An asparagine on one of the target's helices offers its amide to the binder, with aromatic, aliphatic and charged side chains around it. The target is a nucleotide modification associated domain-containing protein from Geoglobus acetivorans, possibly one domain of it, and the binder is a 73-residue minibinder. All structures and outcomes here are predictions from a structural model, plausible but untested by experiment.

Target sequence: MTKLISELGQIFTECLEIARKKNRDYAGNRSPFHNFELCERLGICSLEEGILVRMTDKMSRIANLLKKEADVRDESIEDTLKDLINYSAILIAYLRTTRENND

Starting binder: DILQEWLDSDDGVYSDPELGLWIILMAYEKKARDAIAAGKEDVEERLARLEREKAAALKLFAEKVAEFERRNQ

Folding the sequences together gives this model.
Amino acid sequence: MTKLISELGQIFTECLEIARKKNRDYAGNRSPFHNFELCERLGICSLEEGILVRMTDKMSRIANLLKKEADVRDESIEDTLKDLINYSAILIAYLRTTRENND
Amino acid sequence: DILQEWLDSDDGVYSDPELGLWIILMAYEKKARDAIAAGKEDVEERLARLEREKAAALKLFAEKVAEFERRNQ
Repeated sequence: MTKLISELGQIFTECLEIARKKNRDYAGNRSPFHNFELCERLGICSLEEGILVRMTDKMSRIANLLKKEADVRDESIEDTLKDLINYSAILIAYLRTTRENND
Repeated sequence: DILQEWLDSDDGVYSDPELGLWIILMAYEKKARDAIAAGKEDVEERLARLEREKAAALKLFAEKVAEFERRNQ
């Protein structure tokens, strides 16, 4: 296994731990999409659009951090990138659920 | 009120505080847009009230986030 693949594995493990902590703190059997579903109920946007907005916001934050002196080894950049990875995975999970319900 | 029930819960705090903040901001932006679209004579007073409500919601949410972080250290 290459060094890059091993590093990717570690990064994805860190992302999963972040998602587990956030999901474990939910009370009861709430949907993992609960707060994005709220966007639809409030009439703000669709669930998918809410996820995309958060991903876009994360990308903008990364761009700004890369322009500042703290951008090279900034732990905030890594945390933001991990959030972006998790939102991407959440969108995949949602699209899979929607396809199963339509099939 | 769906937003108030959610604000009184810890749902946004537990899952993603930045998403929770975004939801609050967008919800109040929609409330303001709706108030303008309603076209009533008291629109300025309604907008001022919405700004105060938004500030209170943001403060409450920030306090809940800080408490959650203390409990999980």

The asparagine is target N35, approached by the binder's first two helices and the loop between them. Each candidate is built from and compared with the reference, the best design so far. Edited positions always belong to the binder.

## Candidate 1: positions 15 and 22

The edits are S to T at position 15 and W to A at position 22. In the loop, S15 touches target Y26 and hydrogen-bonds to N35; on helix 2, W22 covers target C39, I44, C45 and V53. Predicted binding is reduced, and no reliable placement emerges. Losing the indole probably uncovers a hydrophobic patch, though the threonine may also contribute.

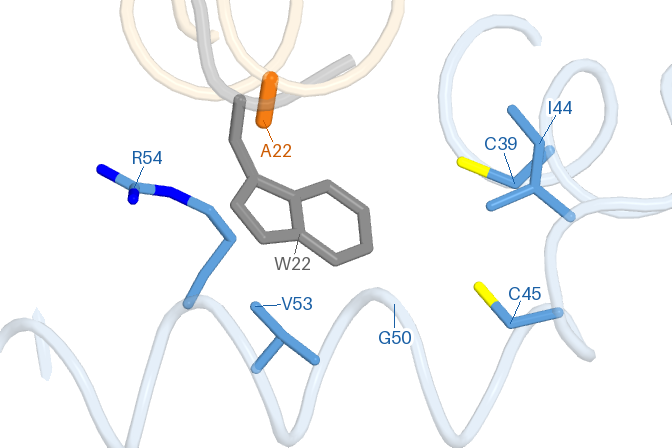
W to A at position 22 near target C39, I44, C45 and V53, with the old side chain gray, the new one orange and target residues blue. These views use one predicted model apiece and draw its polar contacts as dashes; the text counts only contacts that most of the models share.

## Candidate 2: position 3

L to E at position 3 replaces a helix 1 leucine that rests against target L42. The edit reduces predicted binding and leaves the docking uncertain. A carboxylate is likely a poor partner for that nonpolar side chain.

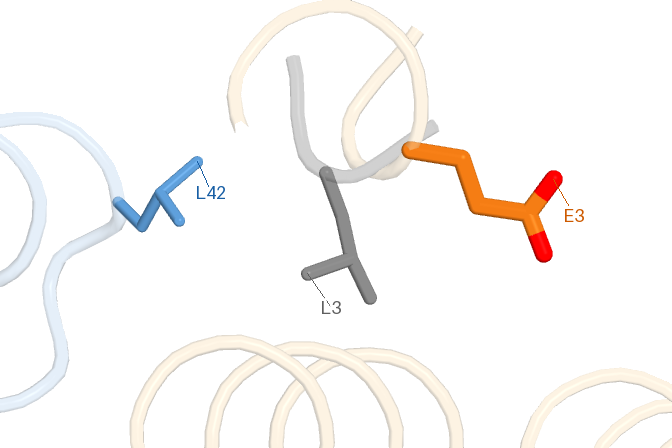
L to E at position 3, beside target L42.

## Candidate 3: position 19

On helix 2, L19 lies against target N35, F36 and R54. With L to V at position 19, predicted binding is reduced. The model cannot place the binder convincingly, perhaps because valine is too short to reach F36 and branches close to the helical backbone.

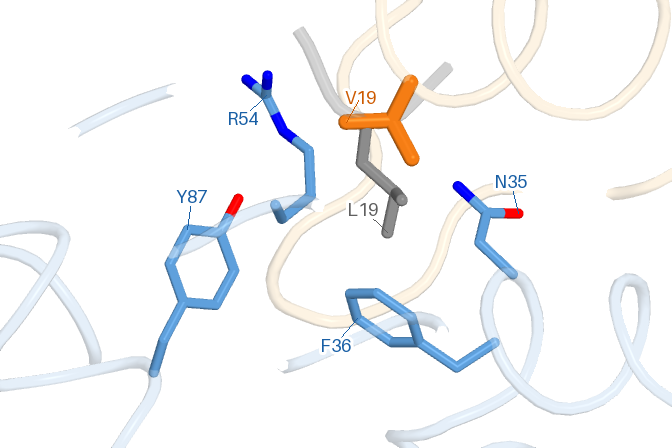
L to V at position 19, with target N35, F36, R54 and Y87.

## Candidate 4: positions 2 and 22

This candidate pairs I to V at position 2 with W to L at position 22. I2 meets target R41 and L42, while W22 spans the patch from C39 to V53. Predicted binding is greatly reduced, with no dependable pose. Both edits keep hydrophobic character but remove bulk, which suggests that size matters in at least one of these places.

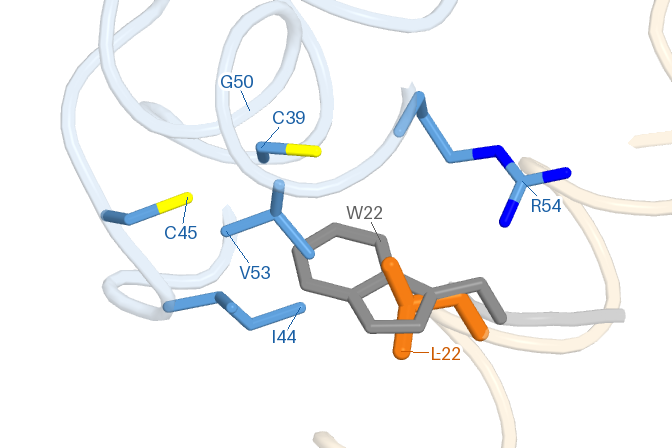
W to L at position 22, laid onto the earlier design's pose, near target C39, I44, C45 and V53.

## Candidate 5: positions 11 and 68

The edits are D to M at position 11 and F to H at position 68. Loop residue D11 forms a salt bridge with target R30 and hydrogen bonds with H34 and, through the backbone, N35. F68, on helix 3, grazes target D25. Predicted binding is essentially unchanged, and the reference stays.

M11 keeps the backbone bond and lies along target Y26, R30 and H34, while H68 makes no lasting contact. Binder S15 loses its bond to N35 and picks up K22. Methionine's packing may offset the lost polar interactions.

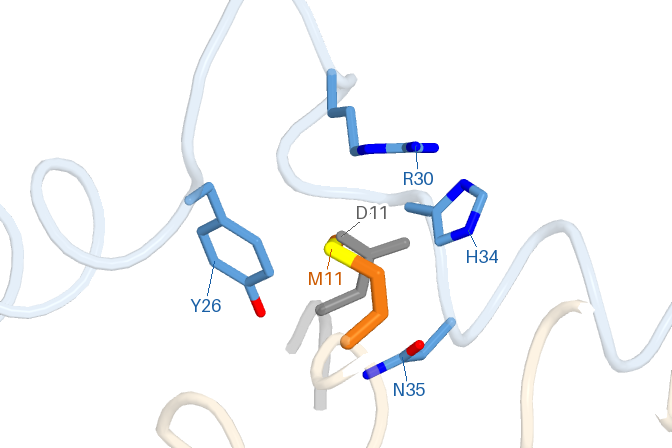
D to M at position 11, among target Y26, R30, H34 and N35.

## Candidate 6: position 27

A to M at position 27 lengthens a helix 2 residue that only brushes target L42 and I44. The result is reduced predicted binding and an unresolved binding mode. The neighbors are hydrophobic, but there may be too little room for methionine.

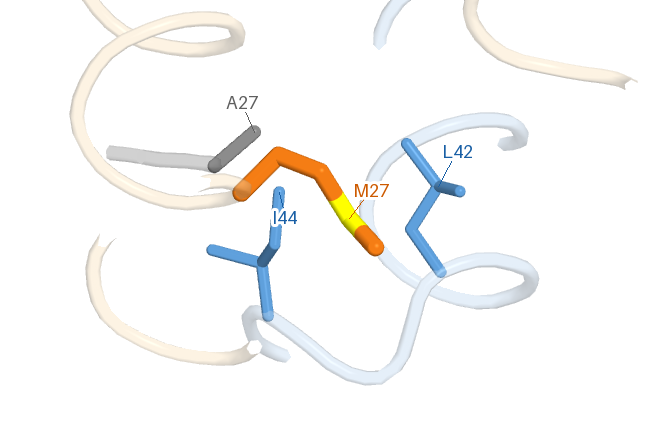
A to M at position 27, facing target L42 and I44.

## Candidate 7: position 19

L to N at position 19 puts an amide where leucine contacts target N35, F36 and R54. Predicted binding is reduced, and the complex is not modelled with confidence. Asparagine is close to leucine in shape, so its polarity next to F36 is the likely problem.

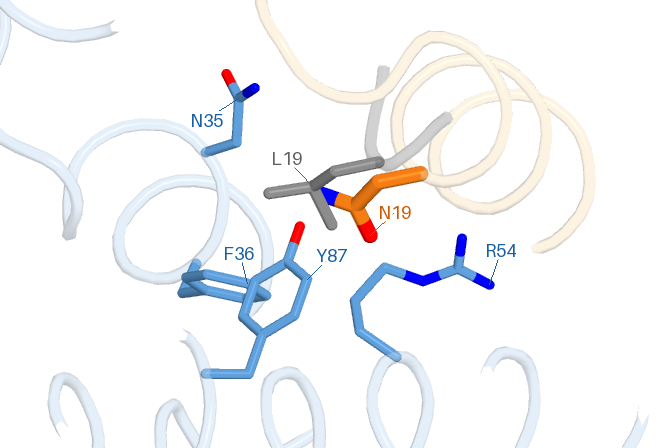
L to N at position 19, near target N35, F36, R54 and Y87.

## Candidate 8: position 68

F to R at position 68 is made alone, where the phenylalanine hardly reaches target D25. Predicted binding is improved, and this candidate becomes the reference. R68 forms a salt bridge with D25. A long, positive side chain plausibly suits this acidic spot better than an uncharged ring.

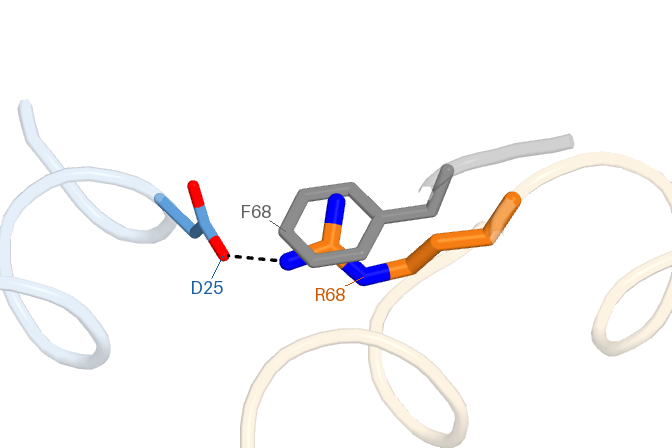
F to R at position 68, opposite target D25.

## Candidate 9: position 14

Y to G at position 14 removes a loop side chain that leans on target D25 and Y26. This improves predicted binding, and the edit joins R68 in the reference. G14 makes only glancing contact with D25, so contacts do not explain the gain. Glycine may let the loop take a more favorable conformation.

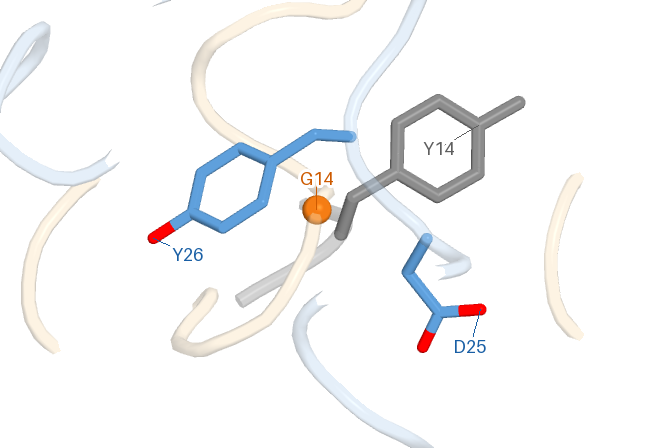
Y to G at position 14, beside target D25 and Y26.

## Candidate 10: positions 19 and 26

Helix 2 receives L to D at position 19 and M to V at position 26. L19 sits against target N35, F36 and R54, and M26 against I44. Predicted binding is sharply reduced, with no trustworthy docking. Burying a charge beside F36 is probably costly even with R54 nearby, and the shorter valine may add to the loss.

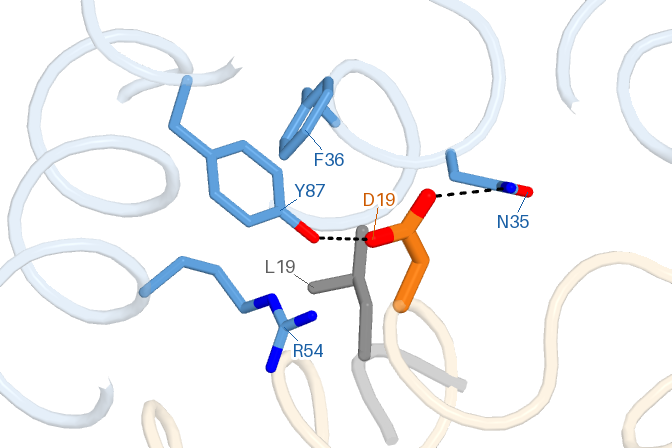
L to D at position 19, with target N35, F36, R54 and Y87.

## Candidate 11: positions 3 and 19

L to W at position 3 accompanies L to N at position 19. The first leucine touches target L42, the second N35, F36 and R54. Together the edits reduce predicted binding.

W3 still meets L42, and N19 keeps F36 and R54 but loses N35. Binder W22 also slips off I44, and R68 no longer packs against D25. Since the asparagine was unfavorable alone in candidate 7, it is the likelier cause; tryptophan's own effect is unknown.

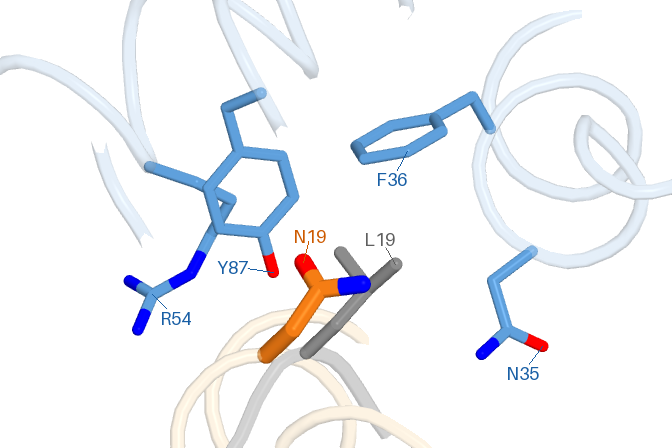
L to N at position 19, among target N35, F36, R54 and Y87.

## Candidate 12: position 30

K to E at position 30 reverses the charge of a helix 2 residue lying against target G43. Predicted binding is greatly reduced, and the binder finds no well-defined position. That contact does little to explain so large a loss. G43 follows the end of a target helix, where exposed carbonyl oxygens might favor lysine and repel glutamate.

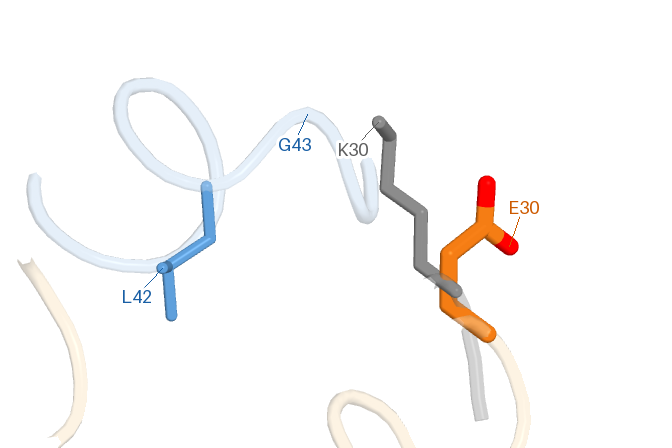
K to E at position 30, near target L42 and G43.

## Candidate 13: positions 11 and 23

The edits are D to N at position 11 and I to V at position 23. D11 engages target R30, H34 and N35, while I23 on helix 2 nestles against N35, L38 and C39. Predicted binding is much reduced, and the arrangement of the chains becomes uncertain. Candidate 5 tolerated losing the charge at position 11, which points toward the smaller valine, but neither edit is isolated.

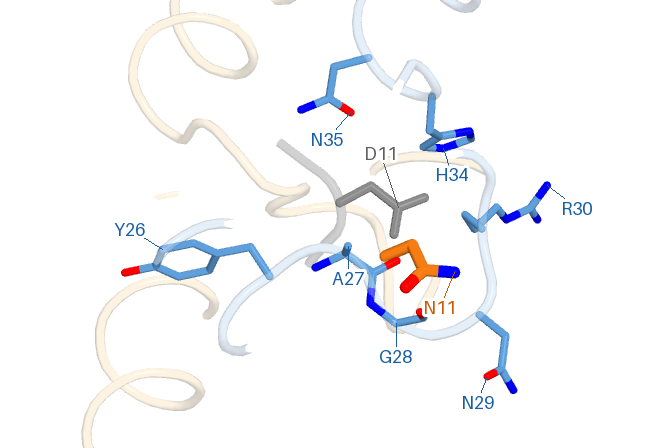
D to N at position 11, near target Y26, R30, H34 and N35.

## Candidate 14: position 18

E18 on helix 2 forms salt bridges with target R54 and K58, although it also sits near the like-charged D57. E to S at position 18 strongly reduces predicted binding. S18 manages a hydrogen bond to R54, and binder R68 loses its salt bridge with D25. Glutamate's attraction to the basic residues apparently outweighs any repulsion from D57.

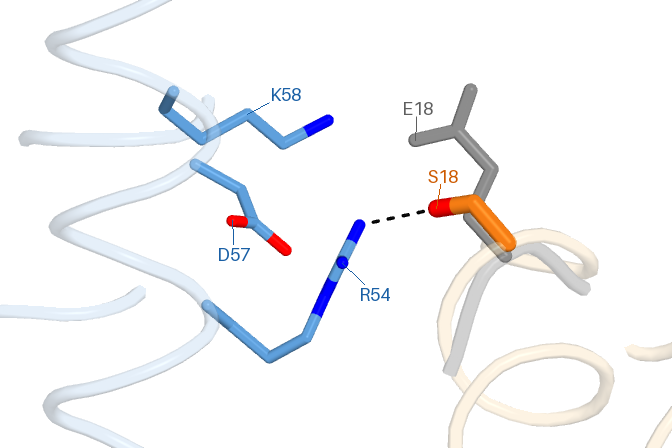
E to S at position 18, facing target R54, D57 and K58.

## Candidate 15: position 23

I to L at position 23 swaps one isomer for another against target N35, L38 and C39. Predicted binding is reduced by a wide margin. L23 touches the same residues, so the contacts offer no explanation. The fit may depend on isoleucine's exact shape, which would also agree with candidate 13.

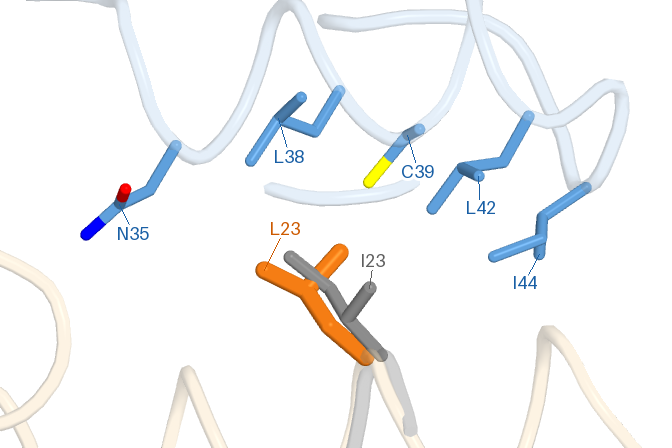
I to L at position 23, with target N35, L38, C39, L42 and I44.

## Candidate 16: position 12

G to R at position 12 adds a long, charged side chain where the loop just skims target N35. Predicted binding is severely reduced, and no credible pose remains. Arginine may crowd the surface around N35 or be repelled by nearby positive charge.

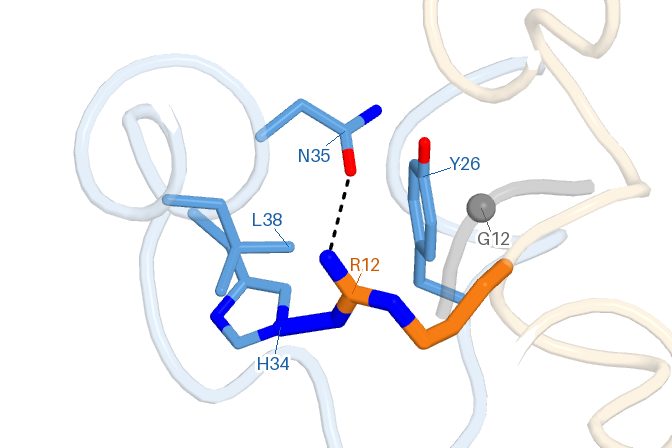
G to R at position 12, near target Y26, H34, N35 and L38.

## Candidate 17: position 27

A to V at position 27 enlarges the alanine that lightly touches target L42 and I44. Predicted binding is greatly reduced. V27 now packs against both, but binder D11 loses its backbone bond to N35, I23 loses contact with N35, and R68 stops packing against D25. As with methionine, the extra bulk probably keeps the binder from seating properly.

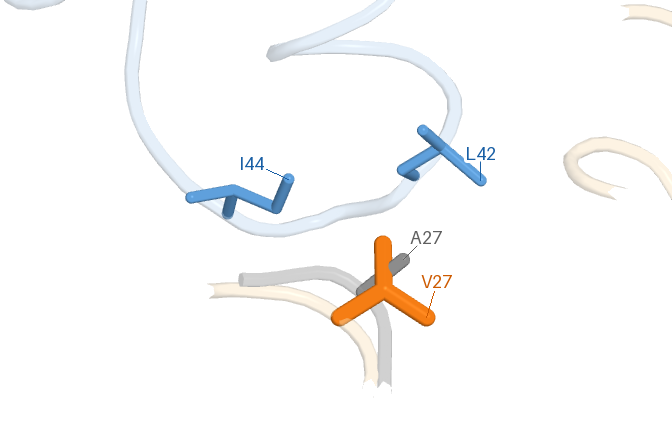
A to V at position 27, against target L42 and I44.

## Candidate 18: positions 12 and 19

G to A at position 12 comes with L to F at position 19. G12 scarcely contacts target N35, while L19 meets N35, F36 and R54. Predicted binding is improved, and both edits enter the reference.

F19 keeps leucine's partners and extends to target C39 and G50, whereas A12 has no persistent contact. Binder W6 gains packing against N35, W22 gives up C39, and R68 leaves D25, salt bridge included. The ring plausibly fills the space beside F36 more completely, though alanine could contribute by stiffening the loop.

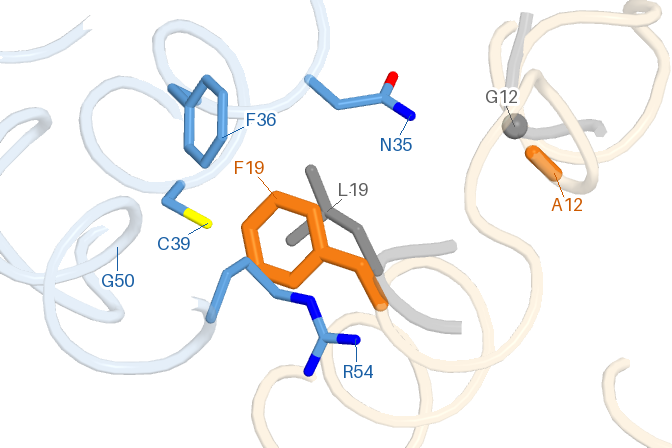
L to F at position 19 and G to A at position 12, with target N35, F36, C39, G50 and R54.

## Candidate 19: position 6

W to Y at position 6 changes a helix 1 residue that hydrogen-bonds to target N35 and packs against N35 and L38. The edit greatly reduces predicted binding. Y6 retains only L38, and binder D11 loses its hold on H34 and its backbone bond to N35, although I2 gains contact with L42. Tyrosine probably cannot reproduce the indole's hydrogen-bond geometry, and the neighboring loop seems to depend on that anchor.

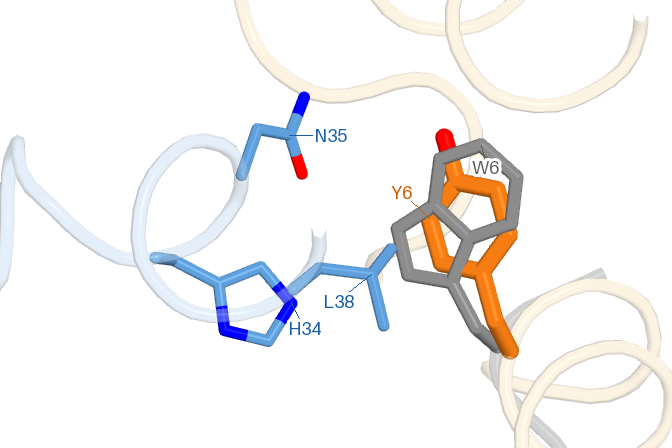
W to Y at position 6, beside target H34, N35 and L38.

## The resulting design

The best design is candidate 18, which carries A12, G14, F19 and R68. Its predicted binding is greatly improved over the start, and its interface is modelled with confidence.

Final binder: DILQEWLDSDDAVGSDPEFGLWIILMAYEKKARDAIAAGKEDVEERLARLEREKAAALKLFAEKVAERERRNQ

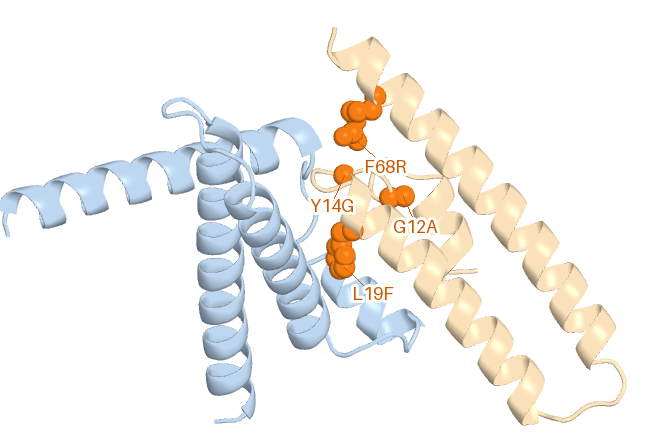
The whole final complex, with the target pale blue, the binder pale orange and side chains that differ from the start as orange spheres.

## What the target wants

The predictions favor a binder that surrounds target N35 closely. W6 supplies a hydrogen bond and packing, the backbone at position 11 adds another bond, and I23 provides a shape that leucine does not replace. Position 19 favors a large hydrophobic side chain against target F36, with phenylalanine in the best design. W22 covers target I44, C45 and V53 and appears to need its bulk, although it was only edited alongside other positions. Position 3 favors a nonpolar partner for target L42.

Around this core, the model prefers glutamate at position 18 for target R54 and lysine at position 30 near G43. Arginine at position 68 helps when introduced, but ends up against target Y26, so its salt bridge with D25 seems dispensable. Positions 12, 14 and 27 do best with glycine or alanine.

The predictions argue against smaller or polar residues at position 19, glutamate at 3 or 30, arginine at 12 and added bulk at 27. Conservative-looking swaps at positions 6 and 23 are among the most costly.